A minibinder for the repressor YtrA

The starting design was a 67-residue minibinder that laid a four-stranded sheet against its target, the HTH-type transcriptional repressor YtrA from Clostridium. All structures and binding effects described here were computed, not measured in a laboratory.

Target sequence: MFLRIDLESEEPIYLQIRNEVIKGIAKGEIVEGDELPSVRALAEEIGVNMHTVNKSYALLKEDGYVRMDRRKGAVISFSLDDSNRKFRRNMEKDMELMVAQCINRGISEEEAKKNIEELFKKFNS

Starting binder sequence: SDSFVISDEELIRQAGVSADWRDPYGRRVLIYIRQARDGDRRFLDRLIVMRAPDGRESRYTLLIMLP

Modelled complex:
Amino acid sequence: MFLRIDLESEEPIYLQIRNEVIKGIAKGEIVEGDELPSVRALAEEIGVNMHTVNKSYALLKEDGYVRMDRRKGAVISFSLDDSNRKFRRNMEKDMELMVAQCINRGISEEEAKKNIEELFKKFNS
Amino acid sequence: SDSFVISDEELIRQAGVSADWRDPYGRRVLIYIRQARDGDRRFLDRLIVMRAPDGRESRYTLLIMLP
């Protein structure tokens, strides 16, 4: 499984870690029961402090993708019932703003739909 | 760019062990590192292998893009 981190990106490293794990799950490269690297191991290899990695793992737990296990550390484990309802409300808000941006920039509904279709295909390849 | 993608076993053979220690969960952590290119972008290709005492193994590839 691959975590792609760009040290030159404006995106904070803790968000990059979180997002790479989520995308890895969507691609089927990371599956339920998988054990993530320890906070120390990942922090050393990326060159960040342990607080950065802890923050990423905490967000993944809040999103319902990770649990903390006393014997295994951070483990991919889905607890999505409550987070799904919150996610769907936030998705509606985020999509509304995205559509407004598309309209203001002259991006057609057809182009936006095509881009979404291509993204779903990317994760199902 | 052509040699960017290699198997885990090839990376292990080329790099040797760059780190070998035990994490707080009793897993042996082995780390293998090489520098790679994809066109004009340089990458650090880091394989993290975690081996639990009971024989479970997990592997993570970190692709760290360099300037």

The binder's fourth strand paired with the target's N-terminal strand, with backbone hydrogen bonds running from binder Thr61, Leu63 and Met65 to target Met1, Leu3 and Ile5. Binder Met50 and Tyr60 rested on target Leu36 and Pro37, while binder Arg27 and Arg56 formed salt bridges with Glu35 in the same target loop. Binder Ile31, Arg46 and Ile48 gathered around Glu45 on a target helix. Each variant was made from, and compared with, the best design so far, called the template.

Under the Ile48Lys mutation, interaction with the target was predicted to be disfavoured. Ile48, on the third strand, had lain against target Glu45. Although lysine could in principle pair with glutamate, the variant could not be placed reliably, suggesting that nonpolar packing mattered more here.

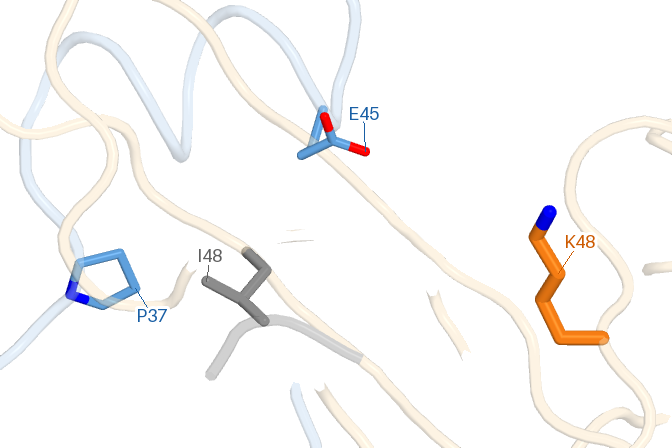
Ile48Lys laid onto the template's pose, with the old side chain gray, the new one orange, and target Pro37 and Glu45 blue. Only one of the repeated predictions is pictured each time, with dashes for its possible hydrogen bonds; the discussion ignores those that don't recur across predictions.

With Thr61Tyr and Met65Arg together, the modelled binder appeared to bind more tightly, and this variant became the template. Tyr61 kept threonine's contacts, while Arg65 added a backbone hydrogen bond to target Leu7 and a salt bridge to target Glu8. Elsewhere, binder Arg59 gained a backbone bond to target Met1, and binder Arg41 lost its salt bridge to target Asp6. Arginine plausibly suited this acidic stretch, but neither mutation was tested alone.

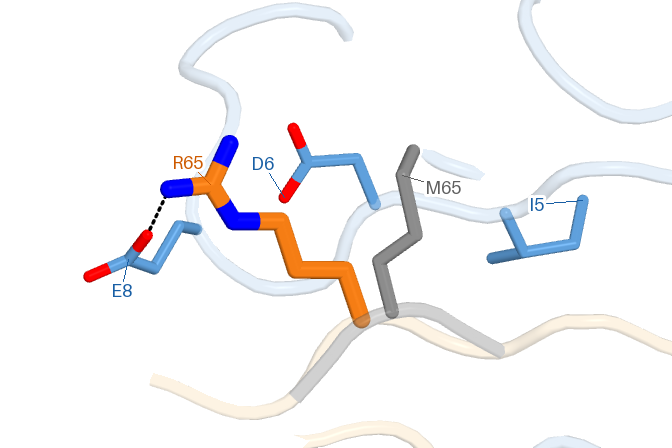
Met65Arg beside target Ile5, Asp6 and Glu8.

With Leu66Asp in place, the binder was expected to bind far worse. Leu66, in the C-terminal loop, had only grazed target Leu7 and Glu8, yet the variant had no dependable binding mode. Repulsion between the new aspartate and target Glu8 may have been responsible.

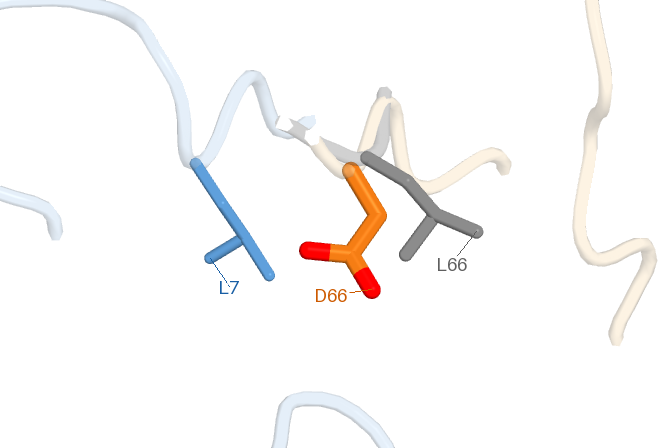
Leu66Asp beside target Leu7.

The computed interface for Arg56Trp was far worse than the template's. Arg56 had paired with target Glu35, despite lying near the like charge of target Lys72. With tryptophan, the binder's position became uncertain, so the salt bridge probably outweighed that repulsion, or the large ring fitted poorly.

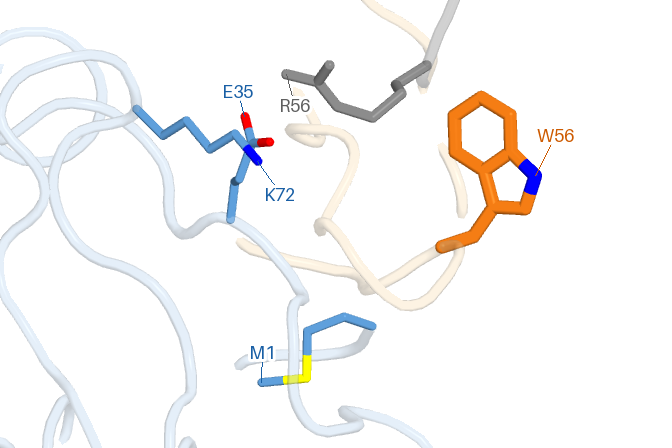
Arg56Trp laid onto the template's pose, near target Met1, Glu35 and Lys72.

Under Arg27Tyr, binding was predicted to be disfavoured. Arg27 had reached from the second strand to form a salt bridge with target Glu35 and a hydrogen bond to the backbone of target Lys72. No convincing complex emerged with tyrosine, perhaps because a neutral ring could not replace that charge pairing.

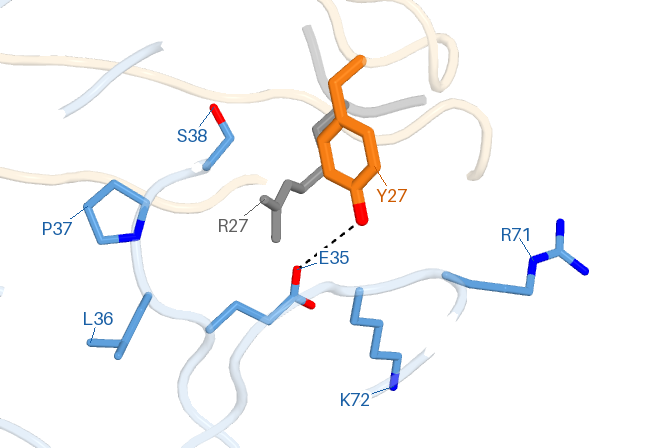
Arg27Tyr among target Glu35, Leu36, Pro37, Ser38, Arg71 and Lys72.

With Pro24Ile, the binder appeared in the model to hold the target much less tightly. Pro24 had merely brushed target Ser38, so direct contact did not explain why the variant lacked a well-defined placement. Proline restricts the backbone and may have shaped the loop leading to binder Tyr25 and Arg27.

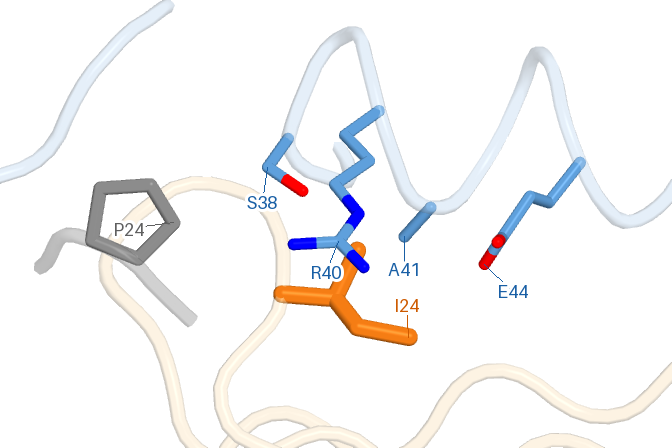
Pro24Ile laid onto the template's pose, near target Ser38, Arg40, Ala41 and Glu44.

With Leu62Phe in place, the binder was expected to bind about as well as before. Leucine had touched target Leu3, Leu42 and Glu45; phenylalanine kept the leucines and exchanged Glu45 for Ile5 and Ile46. This largely hydrophobic patch seemed to accept either side chain, and the template retained Leu62.

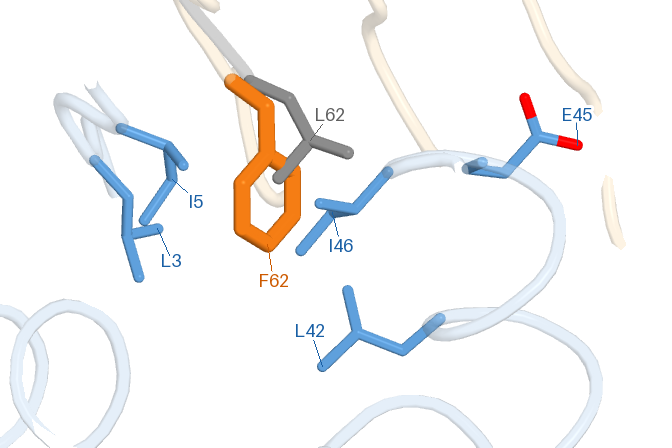
Leu62Phe among target Leu3, Ile5, Leu42, Glu45 and Ile46.

The predicted interface for Arg59Tyr was worse than the template's. Both residues made the same backbone hydrogen bond to target Met1, so the contacts did not account for the difference.

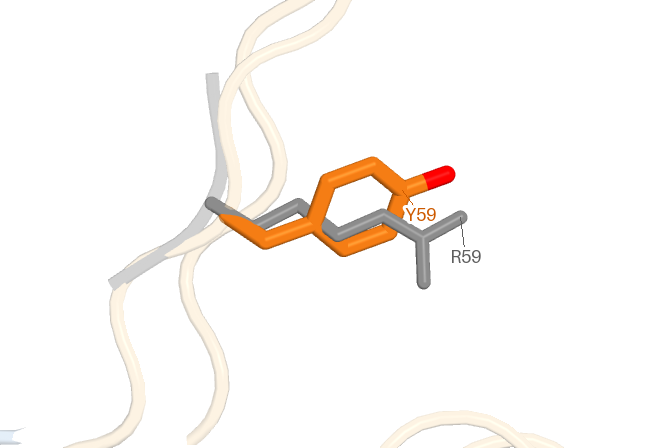
Arg59Tyr, with no target residue near enough to be drawn.

Under the paired mutations Tyr61Ile and Leu66Arg, the modelled interaction was disfavoured. Ile61 preserved its strand pairing and the contact with target Phe2, and Arg66 only skimmed target Glu8, forming no salt bridge. Binder Arg56 came against target Lys72, while binder Arg59 lost its bond to target Met1. The cost could not be assigned to either mutation, and neither was kept.

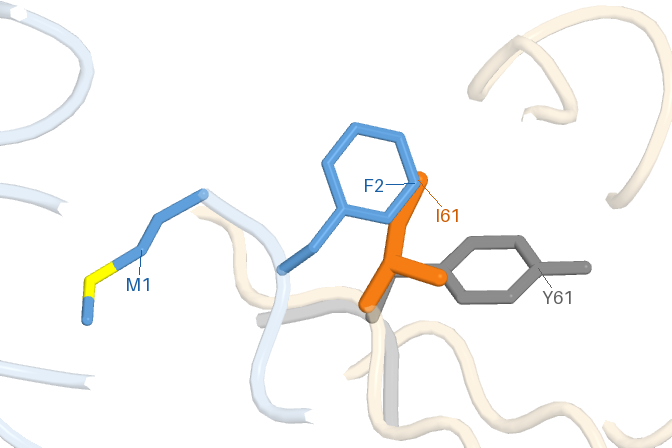
Tyr61Ile beside target Met1 and Phe2.

With Ile31His, the binder was predicted to bind far less tightly. Ile31, on the second strand, had rested against target Glu45, and the histidine variant could not be positioned with confidence. A polar ring was presumably a poor substitute for a branched aliphatic side chain that favours strands.

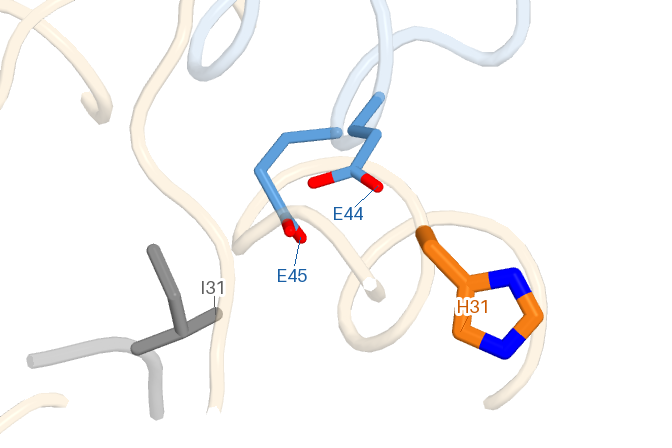
Ile31His laid onto the template's pose, near target Glu44 and Glu45.

With Tyr61Arg in place, the binder was expected to bind far better, and this variant became the template. Like tyrosine, arginine lay against target Phe2 and bonded through its backbone to target Met1 and Leu3. Nearby, binder Tyr60 shifted its packing from target Glu35 to Ile30, and binder Arg27 settled against that glutamate. The gain belonged to this mutation alone, although these small rearrangements did not clearly explain its size.

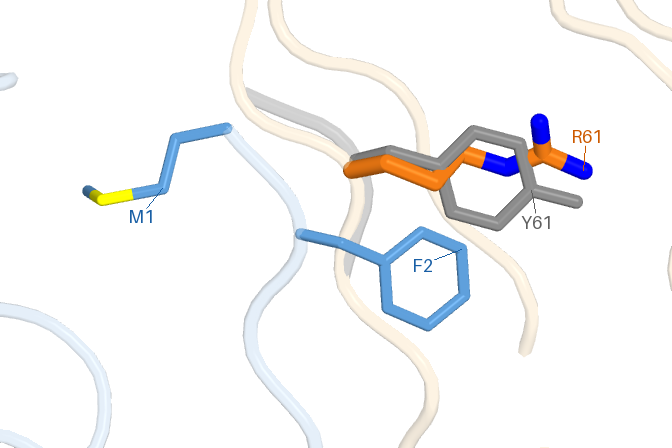
Tyr61Arg beside target Met1 and Phe2.

The computed interface for Arg46Trp with Tyr60Trp was far worse than the template's. Trp46 still touched target Glu45 but lacked arginine's salt bridge and its hydrogen bond to that residue's backbone. Trp60 added packing against target Leu3 and Glu35, while binder Arg27, Ile48 and Arg59 gave up contacts. Losing the polar hold on target Glu45 was a plausible cause, but the mutations were not separated.

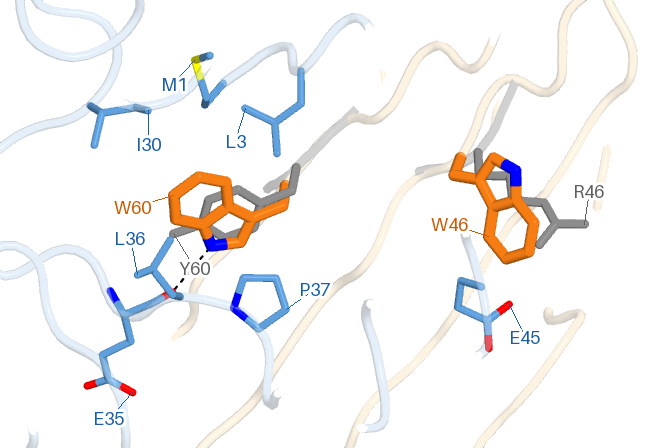
Tyr60Trp and Arg46Trp with target Met1, Leu3, Ile30, Glu35, Leu36, Pro37 and Glu45.

Under Leu63Phe, interaction with the target was predicted to be disfavoured. Phenylalanine retained leucine's packing against target Phe2 and its backbone bonds to target Leu3 and Ile5. The larger ring gained no new partner, and the contacts left the decline unexplained.

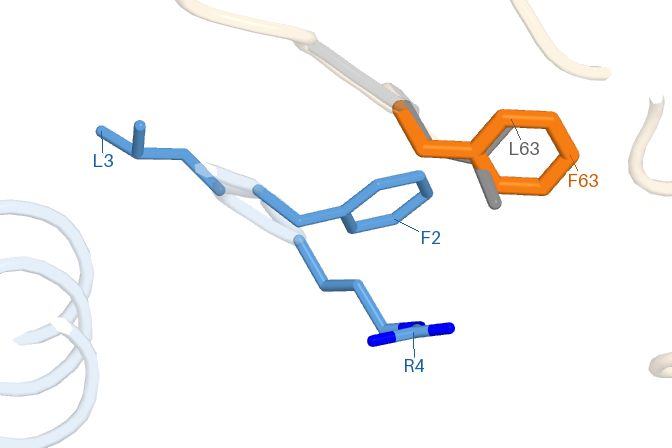
Leu63Phe beside target Phe2, Leu3 and Arg4.

With Leu63Val, the modelled binder appeared to bind much less tightly. Valine also kept leucine's contacts, but binder Leu62 moved from target Leu42 to Ile46, and binder Arg59 lost its bond to target Met1. Since both a larger and a smaller residue fared worse, this position seemed to depend on leucine's particular shape.

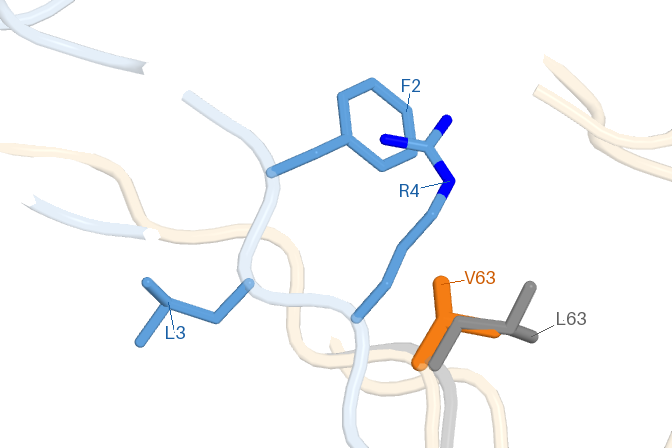
Leu63Val beside target Phe2, Leu3 and Arg4.

With Trp21Tyr in place, the binder was expected to bind better, and the mutation joined the template. Tryptophan, on the first strand, had pressed against target Ala41, whereas tyrosine scarcely reached it. No new contact explained the improvement, though the smaller ring may have been easier to accommodate.

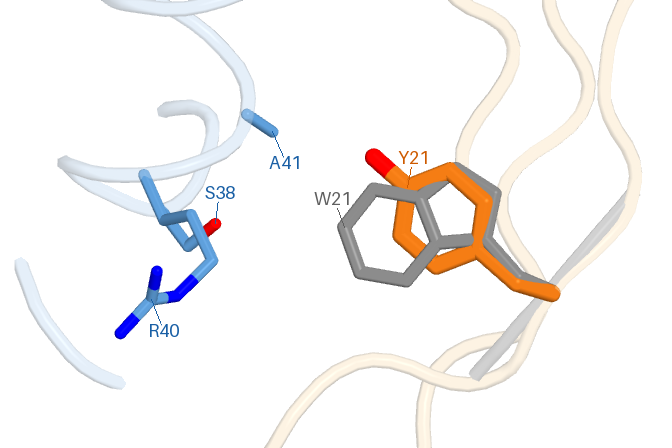
Trp21Tyr near target Ser38, Arg40 and Ala41.

The predicted interface for Ile31Arg was far worse than the template's. Arginine kept the packing against target Glu45 and even added a salt bridge to it, while binder Tyr60 lost touch with target Ile30. Together with the histidine variant, this suggested that isoleucine's compact, nonpolar shape was worth more here than a polar interaction.

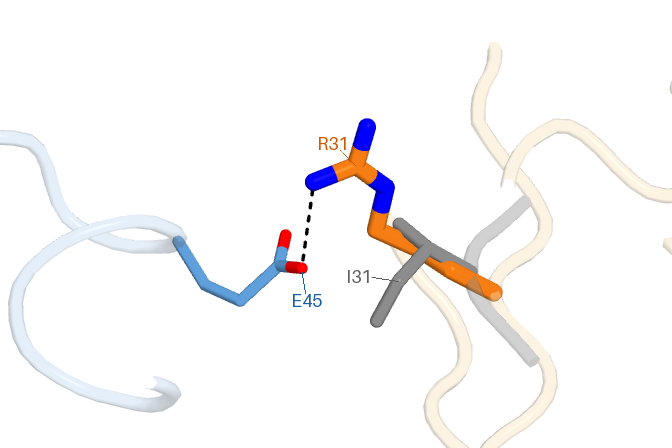
Ile31Arg beside target Glu45.

Under Ile48Val, the computed interaction was strongly disfavoured. Shorter by one carbon, valine hardly reached target Glu45, against which isoleucine had packed. Binder Arg59 lost its bond to target Met1, and binder Tyr60 lost its contact with target Ile30 and its hydrogen bond to the backbone of target Glu35. Isoleucine's nonpolar bulk may therefore have helped seat the whole sheet.

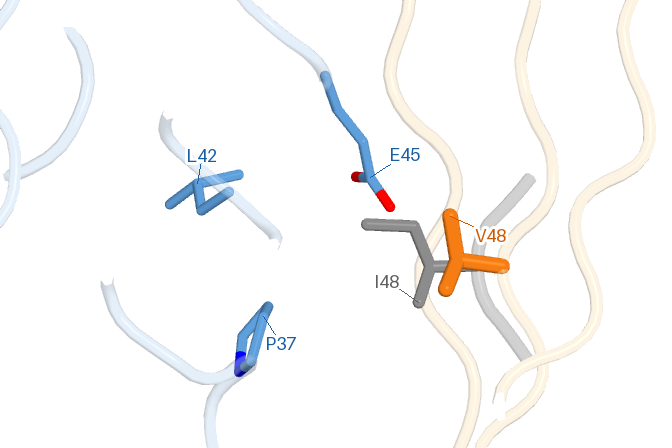
Ile48Val near target Pro37, Leu42 and Glu45.

With Ile33Arg, the binder was predicted to bind more tightly, and this variant became the template. Ile33, on the second strand, had made only glancing contact with target Glu45, whereas the longer arginine formed a salt bridge with it. The same pairing had not paid off at binder position 31; here it probably came without the sacrifice of useful packing.

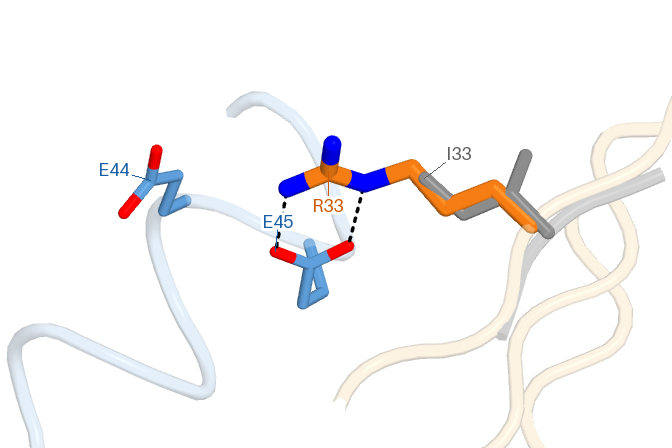
Ile33Arg beside target Glu44 and Glu45.

This last template was the best design overall and was predicted to bind far better than the start, with a confidently modelled interface. It differed from the starting sequence by Trp21Tyr, Ile33Arg, Thr61Arg (by way of tyrosine) and Met65Arg.

Final binder sequence: SDSFVISDEELIRQAGVSADYRDPYGRRVLIYRRQARDGDRRFLDRLIVMRAPDGRESRYRLLIRLP

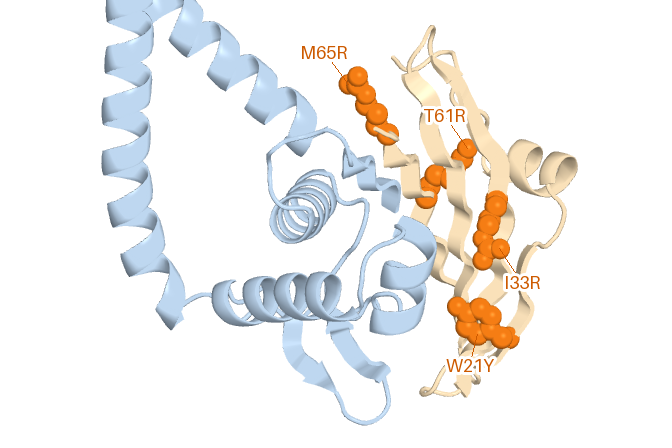
The final complex, with the target pale blue, the binder pale orange, and side chains that differ from the start as orange spheres.

The predictions favoured a binder whose residues 59 to 65 paired with the target's N-terminal strand. Along that stretch they preferred arginine at 59 and 61 and leucine at 63, and accepted leucine or phenylalanine at 62. Arginine at 65 complemented target Asp6 and Glu8, and tyrosine at 60 covered target Leu36 and Pro37, although neither position was varied alone.

Around the target's glutamates, the predictions favoured well-placed positive charge beside nonpolar packing: binder Arg27 and Arg56 for target Glu35, and binder Arg33 and Arg46 for target Glu45, with isoleucine at binder positions 31 and 48. They also preferred proline at binder position 24 and tyrosine over tryptophan at 21. They weighed against aromatic replacements for the salt-bridging arginines, an aspartate at 66, a shorter side chain at 48, and polar or charged residues at 31 or 48, even where a new salt bridge was within reach.